A nanobody against a peptidoglycan-associated outer membrane protein

The edge of a beta strand poses an awkward chemical problem. Its backbone offers hydrogen bonds to any strand that lines up correctly, but a partner must also accommodate the greasy and charged side chains nearby. The target here, a peptidoglycan-associated outer membrane protein from Pseudomonadota, presented such an edge from I2 to S7, beside a helix bearing E26, D29, F30 and Q33. All structures and binding outcomes described here were computed, and none was measured.

The target sequence was: MITVHFSADALFGFDQATLRPEAIRELDDFLNQIRNTQFERIRVVGHTDRLGSEAYNLDLSQRRAQAVSAYLVRGGVPATSVSSTGAGESSPVTAPGDCRGNRATPSLIACLQPDRRVEVEVEARRLAAP

The starting nanobody was: EVQLLESGGGLVQPGGSLRLSCAASGRTFSTYDMGWFRQAPGKGREFVATIRRSGTTKYYGDSVKGRFTISRDNSKNTAYLQMNSLRAEDTAVYYCAASENSDIPGWLRDPSTYWGQGTQVTVSS

Computed backbone of the complex, before any changes:
């Protein structure tokens, strides 16, 4: 199993779920990495930072995960092998004490950048014996 | 041409943490994807993690998912591997690698891949 973290800032514009042109290059590189891999499933999970409402972040992360999964399906991944979910702000990678404050200052927004991501987990399929 | 020097290895107890550093010198660091591979005794080199030159995309091998974090600081020409929740099976020589080739499986066979000399990580009680 391989796990990929895509920066949401690199994939999308602020508060958007439409893939940027630069995102296409990163996603095509990913598709090339897995092209010769037999995989059982691919899980796409959207994540946000903690700024903004929980309900808004859940919806945004869901839409972002769906956009990535749709791109992978158009790129040849079987739709039955792909799932997408949004986790909103519930699974940060930044530590609670590292990015202090509740105001969306430029420094806080920069500190929380690692939490703004799409995770893609590729579960390798074991080759079935005939 | 680039030269890579790993540091930060050592002896640590199970459950402990270490941070490896890979300092690059020579040609422009920002043109390289950076990665970590490891080699346990009697085994081949195993992919651990890579980070794209932009810093925006990170790939992790199955055995280290959720425990290791790769990062880079282009202003210091350095890549890092934060290793948490270490286990005995993480014992290996850890090698830094640099490549302009984005095809990670090809790094081991591509003569243009730059490798450091390695740093030993030993996880033992």
């Amino acid at each position: 199993m391989i796990t990929v973290h895509f920066s949401a800032d690199a994939l999308f514009g602020f508060d958007q779920a439409t893939l940027r042109p630069e995102a296409i290059r990163e996603l095509d590189d990913f598709l090339n990495q897995i092209r010769n891999t037999q995989f059982e499933r691919i899980r796409v999970v959207g994540h946000t930072d903690r700024l903004g409402s929980e309900a808004y972040n859940l919806d945004l992360s869901q839409r972002r995960a769906q956009a990535v999964s749709a791109y992978l399906v158009r790129g040849g991944v079987p739709a039955t092998s792909v799932s997408s979910t949004g986790a909103g702000e519930s699974s940060p990678v930044t530590a609670p004490g590292d990015c202090r404050g509740n105001r969306a200052t430029p420094s806080l927004i920069a500190c929380l950048q690692p939490d703004r991501r799409v995770e893609v987990e590729v579960e390798a399929r074991r080759l079935a014996a005939p | 041409e680039v030269q890579l020097l790993e540091s930060g290895g050592g002896l640590v107890q199970p459950g402990g943490s270490l941070r490896l550093s890979c300092a690059a010198s020579g040609r422009t660091f920002s043109t390289y994807d950076m990665g970590w591979f490891r080699q346990a005794p009697g085994k081949g080199r195993e992919f651990v993690a890579t980070i794209r030159r932009s810093g925006t995309t990170k790939y992790y091998g199955d055995s280290v998912k959720g425990r290791f974090t790769i990062s880079r600081d282009n202003s210091k020409n350095t890549a890092y591997l934060q290793m948490n929740s270490l286990r005995a099976e993480d014992t290996a020589v850890y090698y830094c690698a640099a490549s302009e080739n984005s095809d990670i499986p090809g790094w081991l066979r591509d003569p243009s891949t730059y490798w450091g000399q390695g740093t030993q990580v030993t996880v033992s009680s």

Residues are numbered sequentially along each chain, without an antibody numbering scheme. In the starting model, binder T56, K58, Y60 and D62 paired through their backbones with target S7, H5, T3 and M1, respectively. Binder T57 and Y59, in CDR2, reached from this strand to the helix, CDR3 met target Q33, and framework K65 formed a salt bridge with target E121. Each design was built on the best so far, called the template, and compared with it.

With S54->G and Y59->V made in CDR2, predicted binding was far poorer. Binder S54 had only grazed target E26, whereas Y59 had rested against target V4, F30 and Q33, spanning strand and helix. Valine is hydrophobic but has much less reach, and glycine can make a loop floppier. The lost ring seemed the likelier cause, although no reliable complex emerged in which to check. The starting design remained the template.

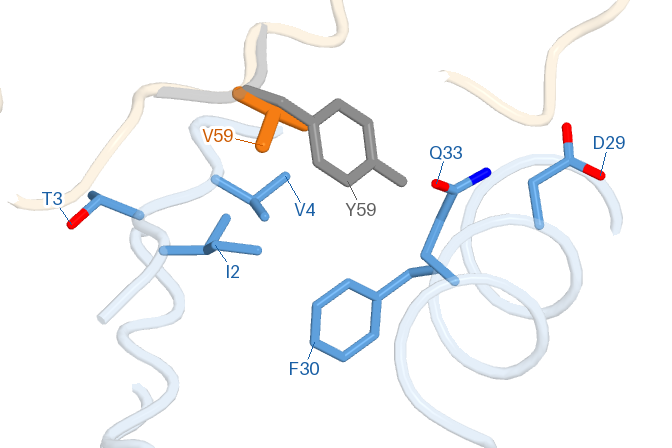
Y59->V laid onto the earlier pose near target V4, F30 and Q33, with the old side chain in gray, the new one in orange and target residues in blue. Only one of the repeated predictions is pictured each time, with dashes for its possible hydrogen bonds; some don't hold up in repeat predictions, and the text doesn't count them.

For T56->L in CDR2 and S102->G in CDR3, the predicted consequence for complex formation was a gain. Like the threonine before it, L56 paired with the backbone of target S7 and lay against target A10. G102 kept the backbone hydrogen bond to target Q33, so the serine hydroxyl was not needed for that bond. The contacts were essentially unchanged and did not explain the gain or assign it to either substitution. This design became the template.

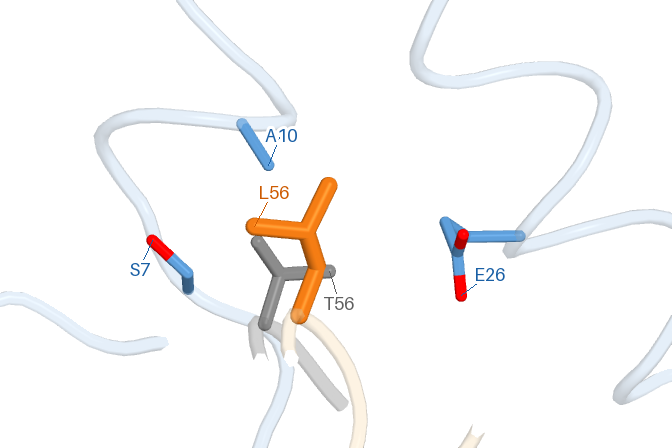
T56->L with target S7, A10 and E26.

The binding outlook for T57->K in CDR2 with D103->L in CDR3 was strongly negative, and the template was kept. Binder T57 had done two jobs, packing against target F6 and hydrogen bonding to target E26, while D103 had only brushed target Q33. Lysine might seem a natural partner for glutamate, but its long chain may not have fitted where a compact threonine sat. No dependable pose was found, and the leucine could also have contributed.

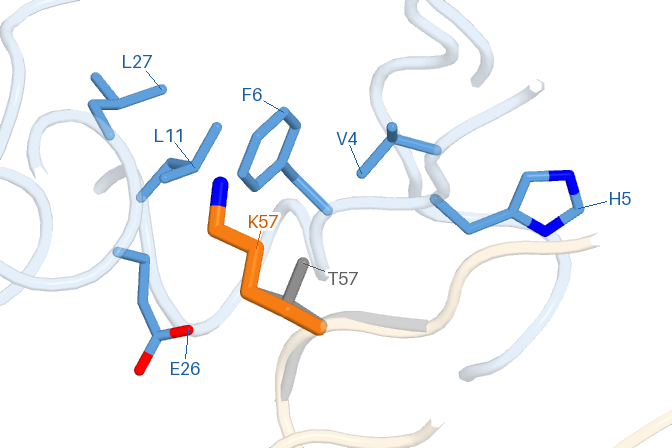
T57->K laid onto the earlier pose near target V4, F6 and E26.

The L56->I and D103->Y substitutions were predicted to hurt binding badly. Binder L56 had paired with target S7 and touched A10, and D103 had sat at the fringe of target Q33. The new contacts could not be modelled with confidence. Isoleucine branches close to the backbone, but so did the original threonine, making branching a weak explanation. Suspicion fell more on position 103, where a large, mostly nonpolar residue had again replaced aspartate. Neither substitution was kept.

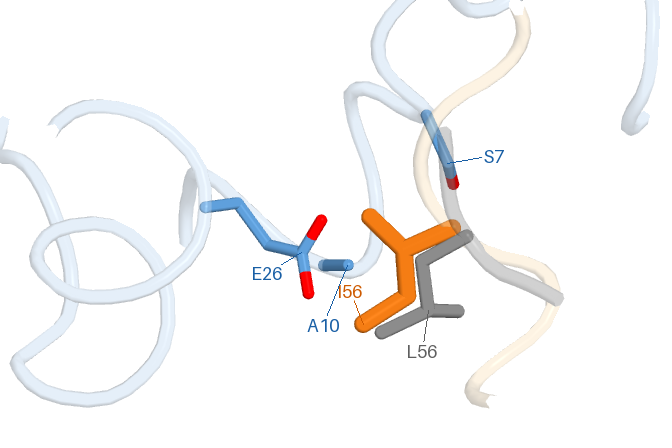
L56->I with target S7, A10 and E26.

Engineered into the template's CDR2, S54->F and K58->N greatly loosened predicted binding, leaving no credible pose. In this template, binder S54 hydrogen bonded to target E26. Phenylalanine could not supply that bond and would have put a bulky ring near a carboxylate. Binder K58 had paired with target H5 through its backbone, which asparagine could also do, though it favors strands less. Either substitution might have been responsible, and both were dropped.

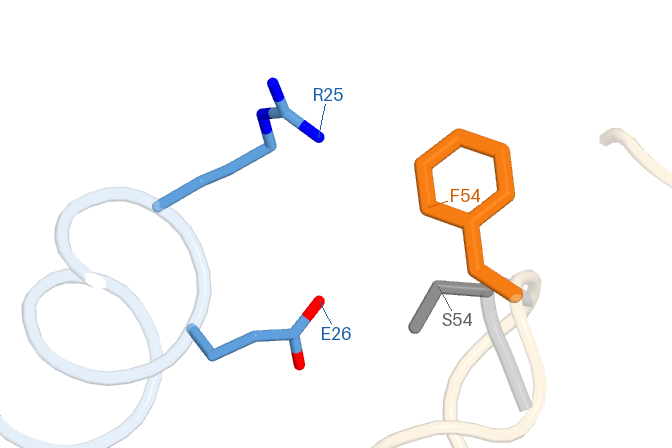
S54->F laid onto the earlier pose near target R25 and E26.

Relative to the template, Y59->F and G102->I weakened the predicted association. Binder F59 still met target V4 and Q33, but it touched I2 in place of F30. I102 barely reached target Q33, losing the backbone bond that glycine had made. Binder I104 lost its backbone bond to Q33 too, while R52 gained a hydrogen bond there. The tyrosine hydroxyl may have helped position the ring, or isoleucine may have displaced CDR3. The template stayed as it was.

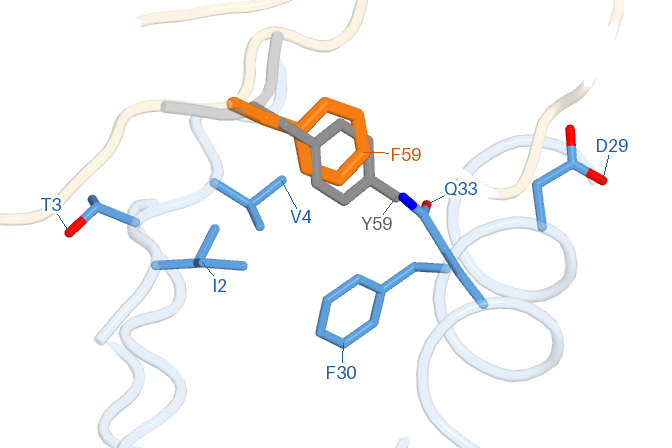
Y59->F with target I2, V4, F30 and Q33.

When R52->K and T57->D were made in CDR2, expected binding was much poorer, with no trustworthy complex. Binder R52 had leaned on target D29, and lysine at least preserved its charge. Aspartate at 57 was more drastic, replacing the threonine that touched target F6 and bonded to E26 with a negative charge beside that same glutamate. Repulsion was a plausible cause, though it was not isolated. The design was set aside.

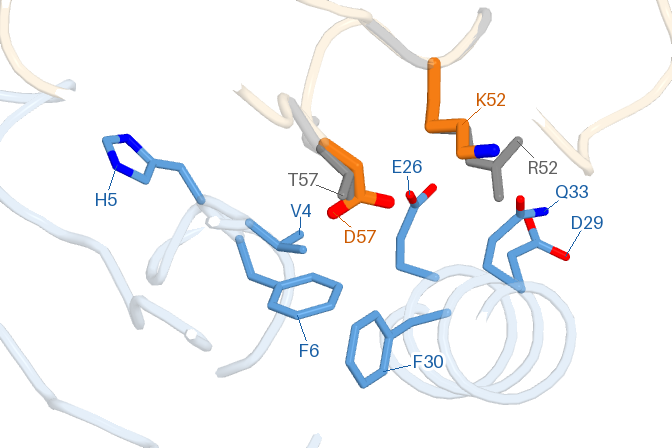
T57->D and R52->K laid onto the earlier pose near target F6, E26 and D29.

R52->S and K58->E made no appreciable difference to predicted complex formation. Binder S52 gave up the arginine's contact with target D29 and only skimmed E26. E58 kept the backbone pairing with target H5 despite the reversed charge. In CDR3, D103 gained packing on target Q33 and a hydrogen bond to N36, and I104 reached target I2, which may have offset any loss. The template was unchanged, but R52 looked dispensable here, pointing further toward T57->D as the trouble in the previous design.

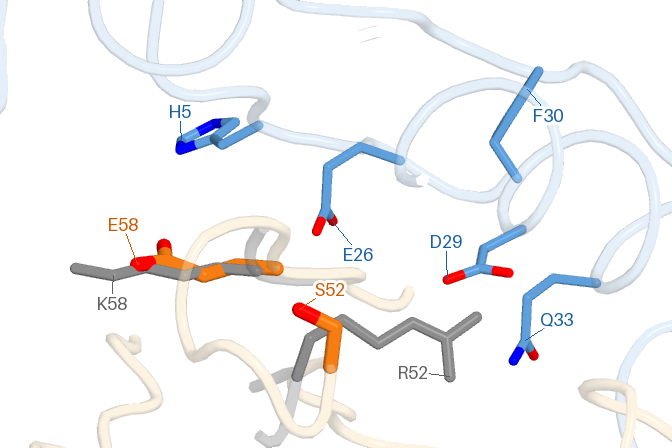
K58->E and R52->S with target H5, E26, D29 and Q33.

For K58->T and Y59->Q, the binding outlook was very unfavorable, and no convincing pose was obtained. Threonine suits strands and should have been able to continue the backbone pairing with target H5. Glutamine, however, offered a flexible polar chain where binder Y59 had laid a flat ring against target V4, F30 and Q33. That made position 59 the stronger suspect. Neither substitution was carried forward.

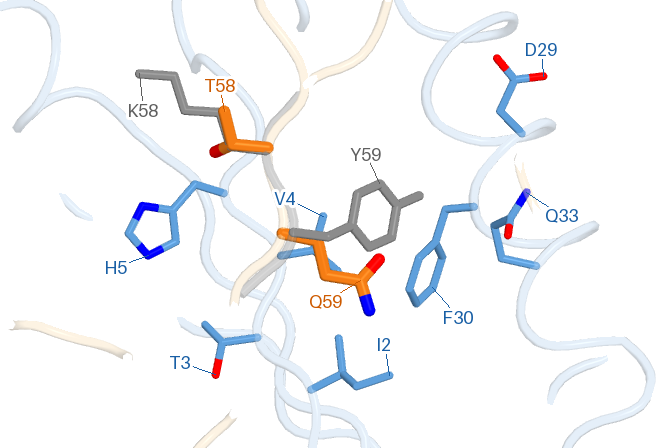
Y59->Q and K58->T laid onto the earlier pose near target V4, H5, F30 and Q33.

The CDR3 substitutions G102->T and P105->N helped predicted binding. Binder T102 lost glycine's backbone bond to target Q33 and made only light contact with Q33 and D29. N105, like the proline it replaced, hardly touched Q33. The new hydrogen bond came from unchanged binder D103, again to target Q33. Exchanging a flexible glycine and a rigid proline may have let the loop settle differently, though neither substitution could be credited alone. This design became the template.

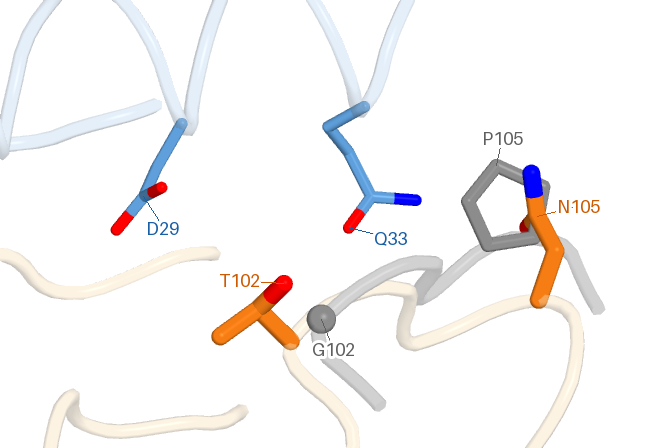
G102->T and P105->N with target D29 and Q33.

Introduced into the template's CDR2, L56->F and K58->M tightened predicted binding. Binder F56 kept the backbone bond to target S7 and the contact with A10, although it no longer packed against S7 as leucine had in this template. M58 paired with target H5 just as lysine had. No new contact appeared at either position to account for the improvement. Both substitutions were carried into the new template.

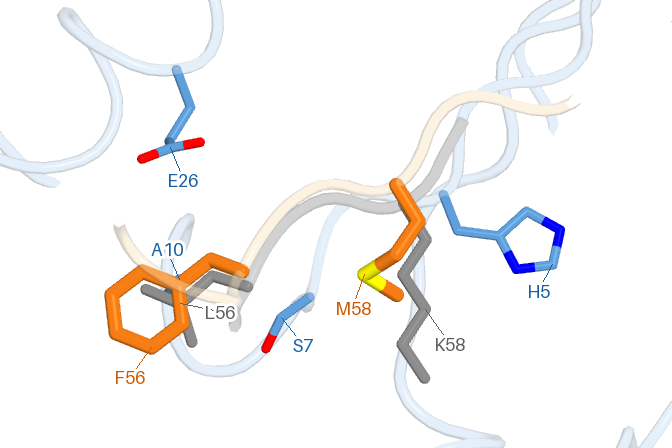
L56->F and K58->M with target H5, S7, A10 and E26.

Compared with that template, R52->N and D103->R weakened the modelled association. Binder R52 had packed on target D29 and bonded to its backbone, whereas N52 bonded to target E26. R103 lost the aspartate's hydrogen bond to target Q33. Binder Y59 also lost its packing on Q33 and its hydrogen bond to the backbone of target F30, and D62 came unpaired from target M1. New contacts, from binder F56 to target S7 and from framework F37 and F47 to the target's terminal P130, evidently did not compensate. The scattered changes suggested a shifted binder, and the template was retained.

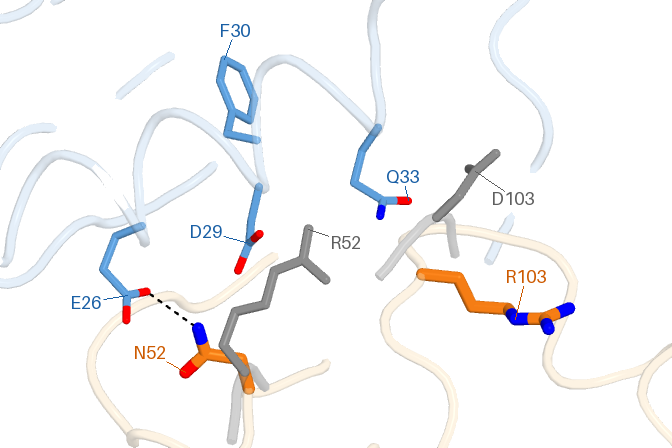
R52->N and D103->R with target E26, D29, F30 and Q33.

With Y59->I in CDR2 and I104->T in CDR3, binding was likely to be far poorer. Binder I59 touched target I2 and V4 but no longer reached F30 or Q33. T104 made no lasting contact, whereas isoleucine had packed on target Q33 and bonded to it through the backbone. Both substitutions thus gave up a hold on the helix, which probably outweighed new contacts from binder M58 to target H5 and from F47 and W107 to target P130. Neither was kept.

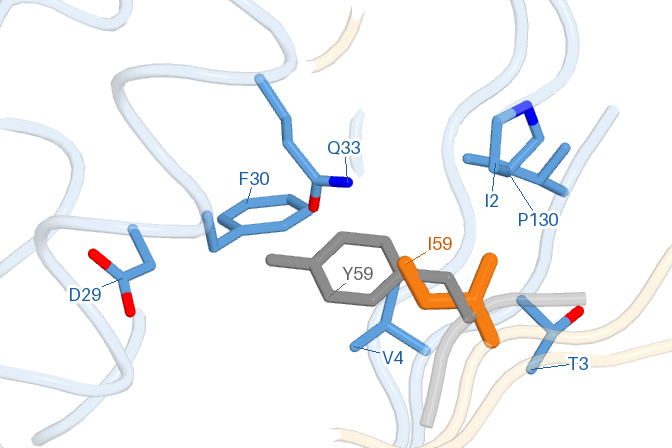
Y59->I with target I2, V4, F30 and Q33.

F56->T and M58->T left predicted complex formation about the same, so the template stood. Binder T56 still paired with target S7 and touched A10, and T58 still paired with target H5. These positions appeared to work mainly through their backbones, which cautioned against attributing the earlier gains simply to larger hydrophobic side chains. The tolerance of T58 also strengthened the case against Y59->Q in the design that had combined them.

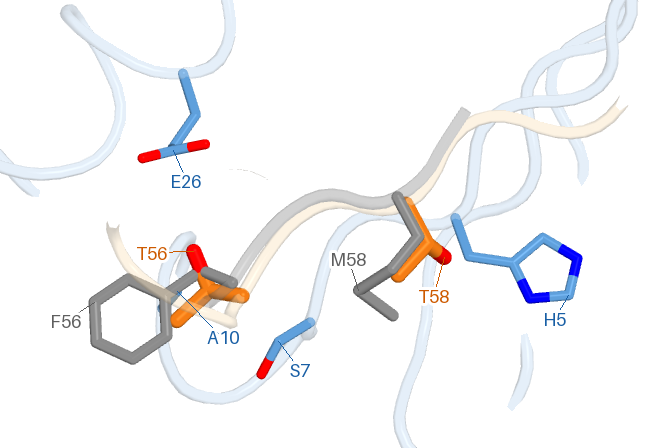
F56->T and M58->T with target H5, S7 and A10.

The predicted outlook for F56->L with Y59->S was sharply negative. Binder L56 paired with target S7 and packed on S7 and A10, as it had in an earlier template. S59 only grazed target I2, T3 and V4 and lost the tyrosine's hold on F30 and Q33. Binder I104 also let go of Q33, even as R52 gained a salt bridge to target D29 and a hydrogen bond to Q33. Since leucine had been acceptable before, the missing tyrosine was the probable cause. The design was not adopted.

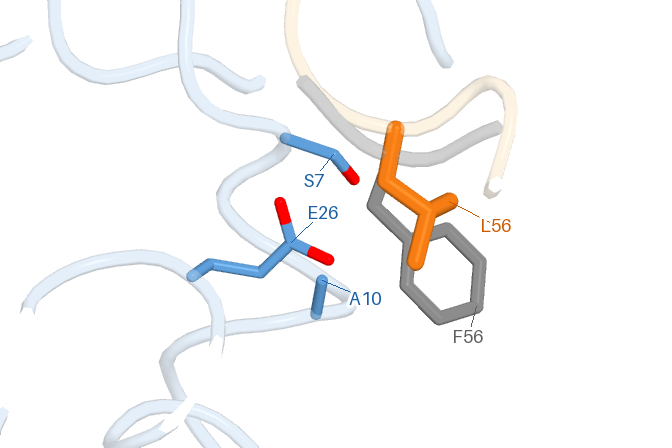
F56->L with target S7, A10 and E26.

The best design overall was therefore the template carrying T56->F, K58->M, S102->T and P105->N relative to the start. It was predicted to bind far better than the starting nanobody, with a confidently modelled interface in which T102 rested against target D29.

Its sequence was: EVQLLESGGGLVQPGGSLRLSCAASGRTFSTYDMGWFRQAPGKGREFVATIRRSGFTMYYGDSVKGRFTISRDNSKNTAYLQMNSLRAEDTAVYYCAASENTDINGWLRDPSTYWGQGTQVTVSS

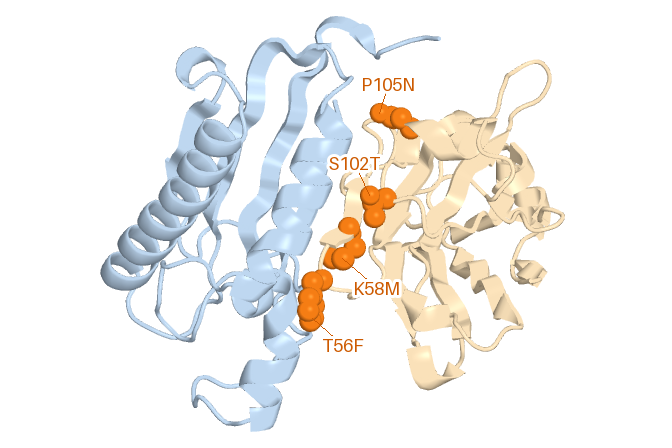
The whole final complex, with the target in pale blue, the binder in pale orange and side chains that differ from the start as orange spheres.

For this target, the predictions favored a binder strand paired with target M1, T3, H5 and S7, with binder K65 nearby to meet target E121. Binder 56 accepted threonine, leucine or phenylalanine, and 58 accepted lysine, glutamate, methionine or threonine. The side chains reaching toward the helix were more demanding. The models preferred tyrosine at 59, whose ring spanned target V4, F30 and Q33 and whose hydroxyl could bond to the F30 backbone. They also preferred small hydroxyl-bearing residues by target E26, namely S54 and T57, with the latter also touching target F6. In CDR3, they favored D103 and I104 holding target Q33, flanked by T102 and N105, while R52 appeared replaceable in at least one setting.

The predictions argued against replacing binder Y59, putting a charge at 57, using glycine or a bulky ring at 54, placing large residues at 103, or shortening I104. Because substitutions always came in pairs, each warning remained an inference, best supported at position 59.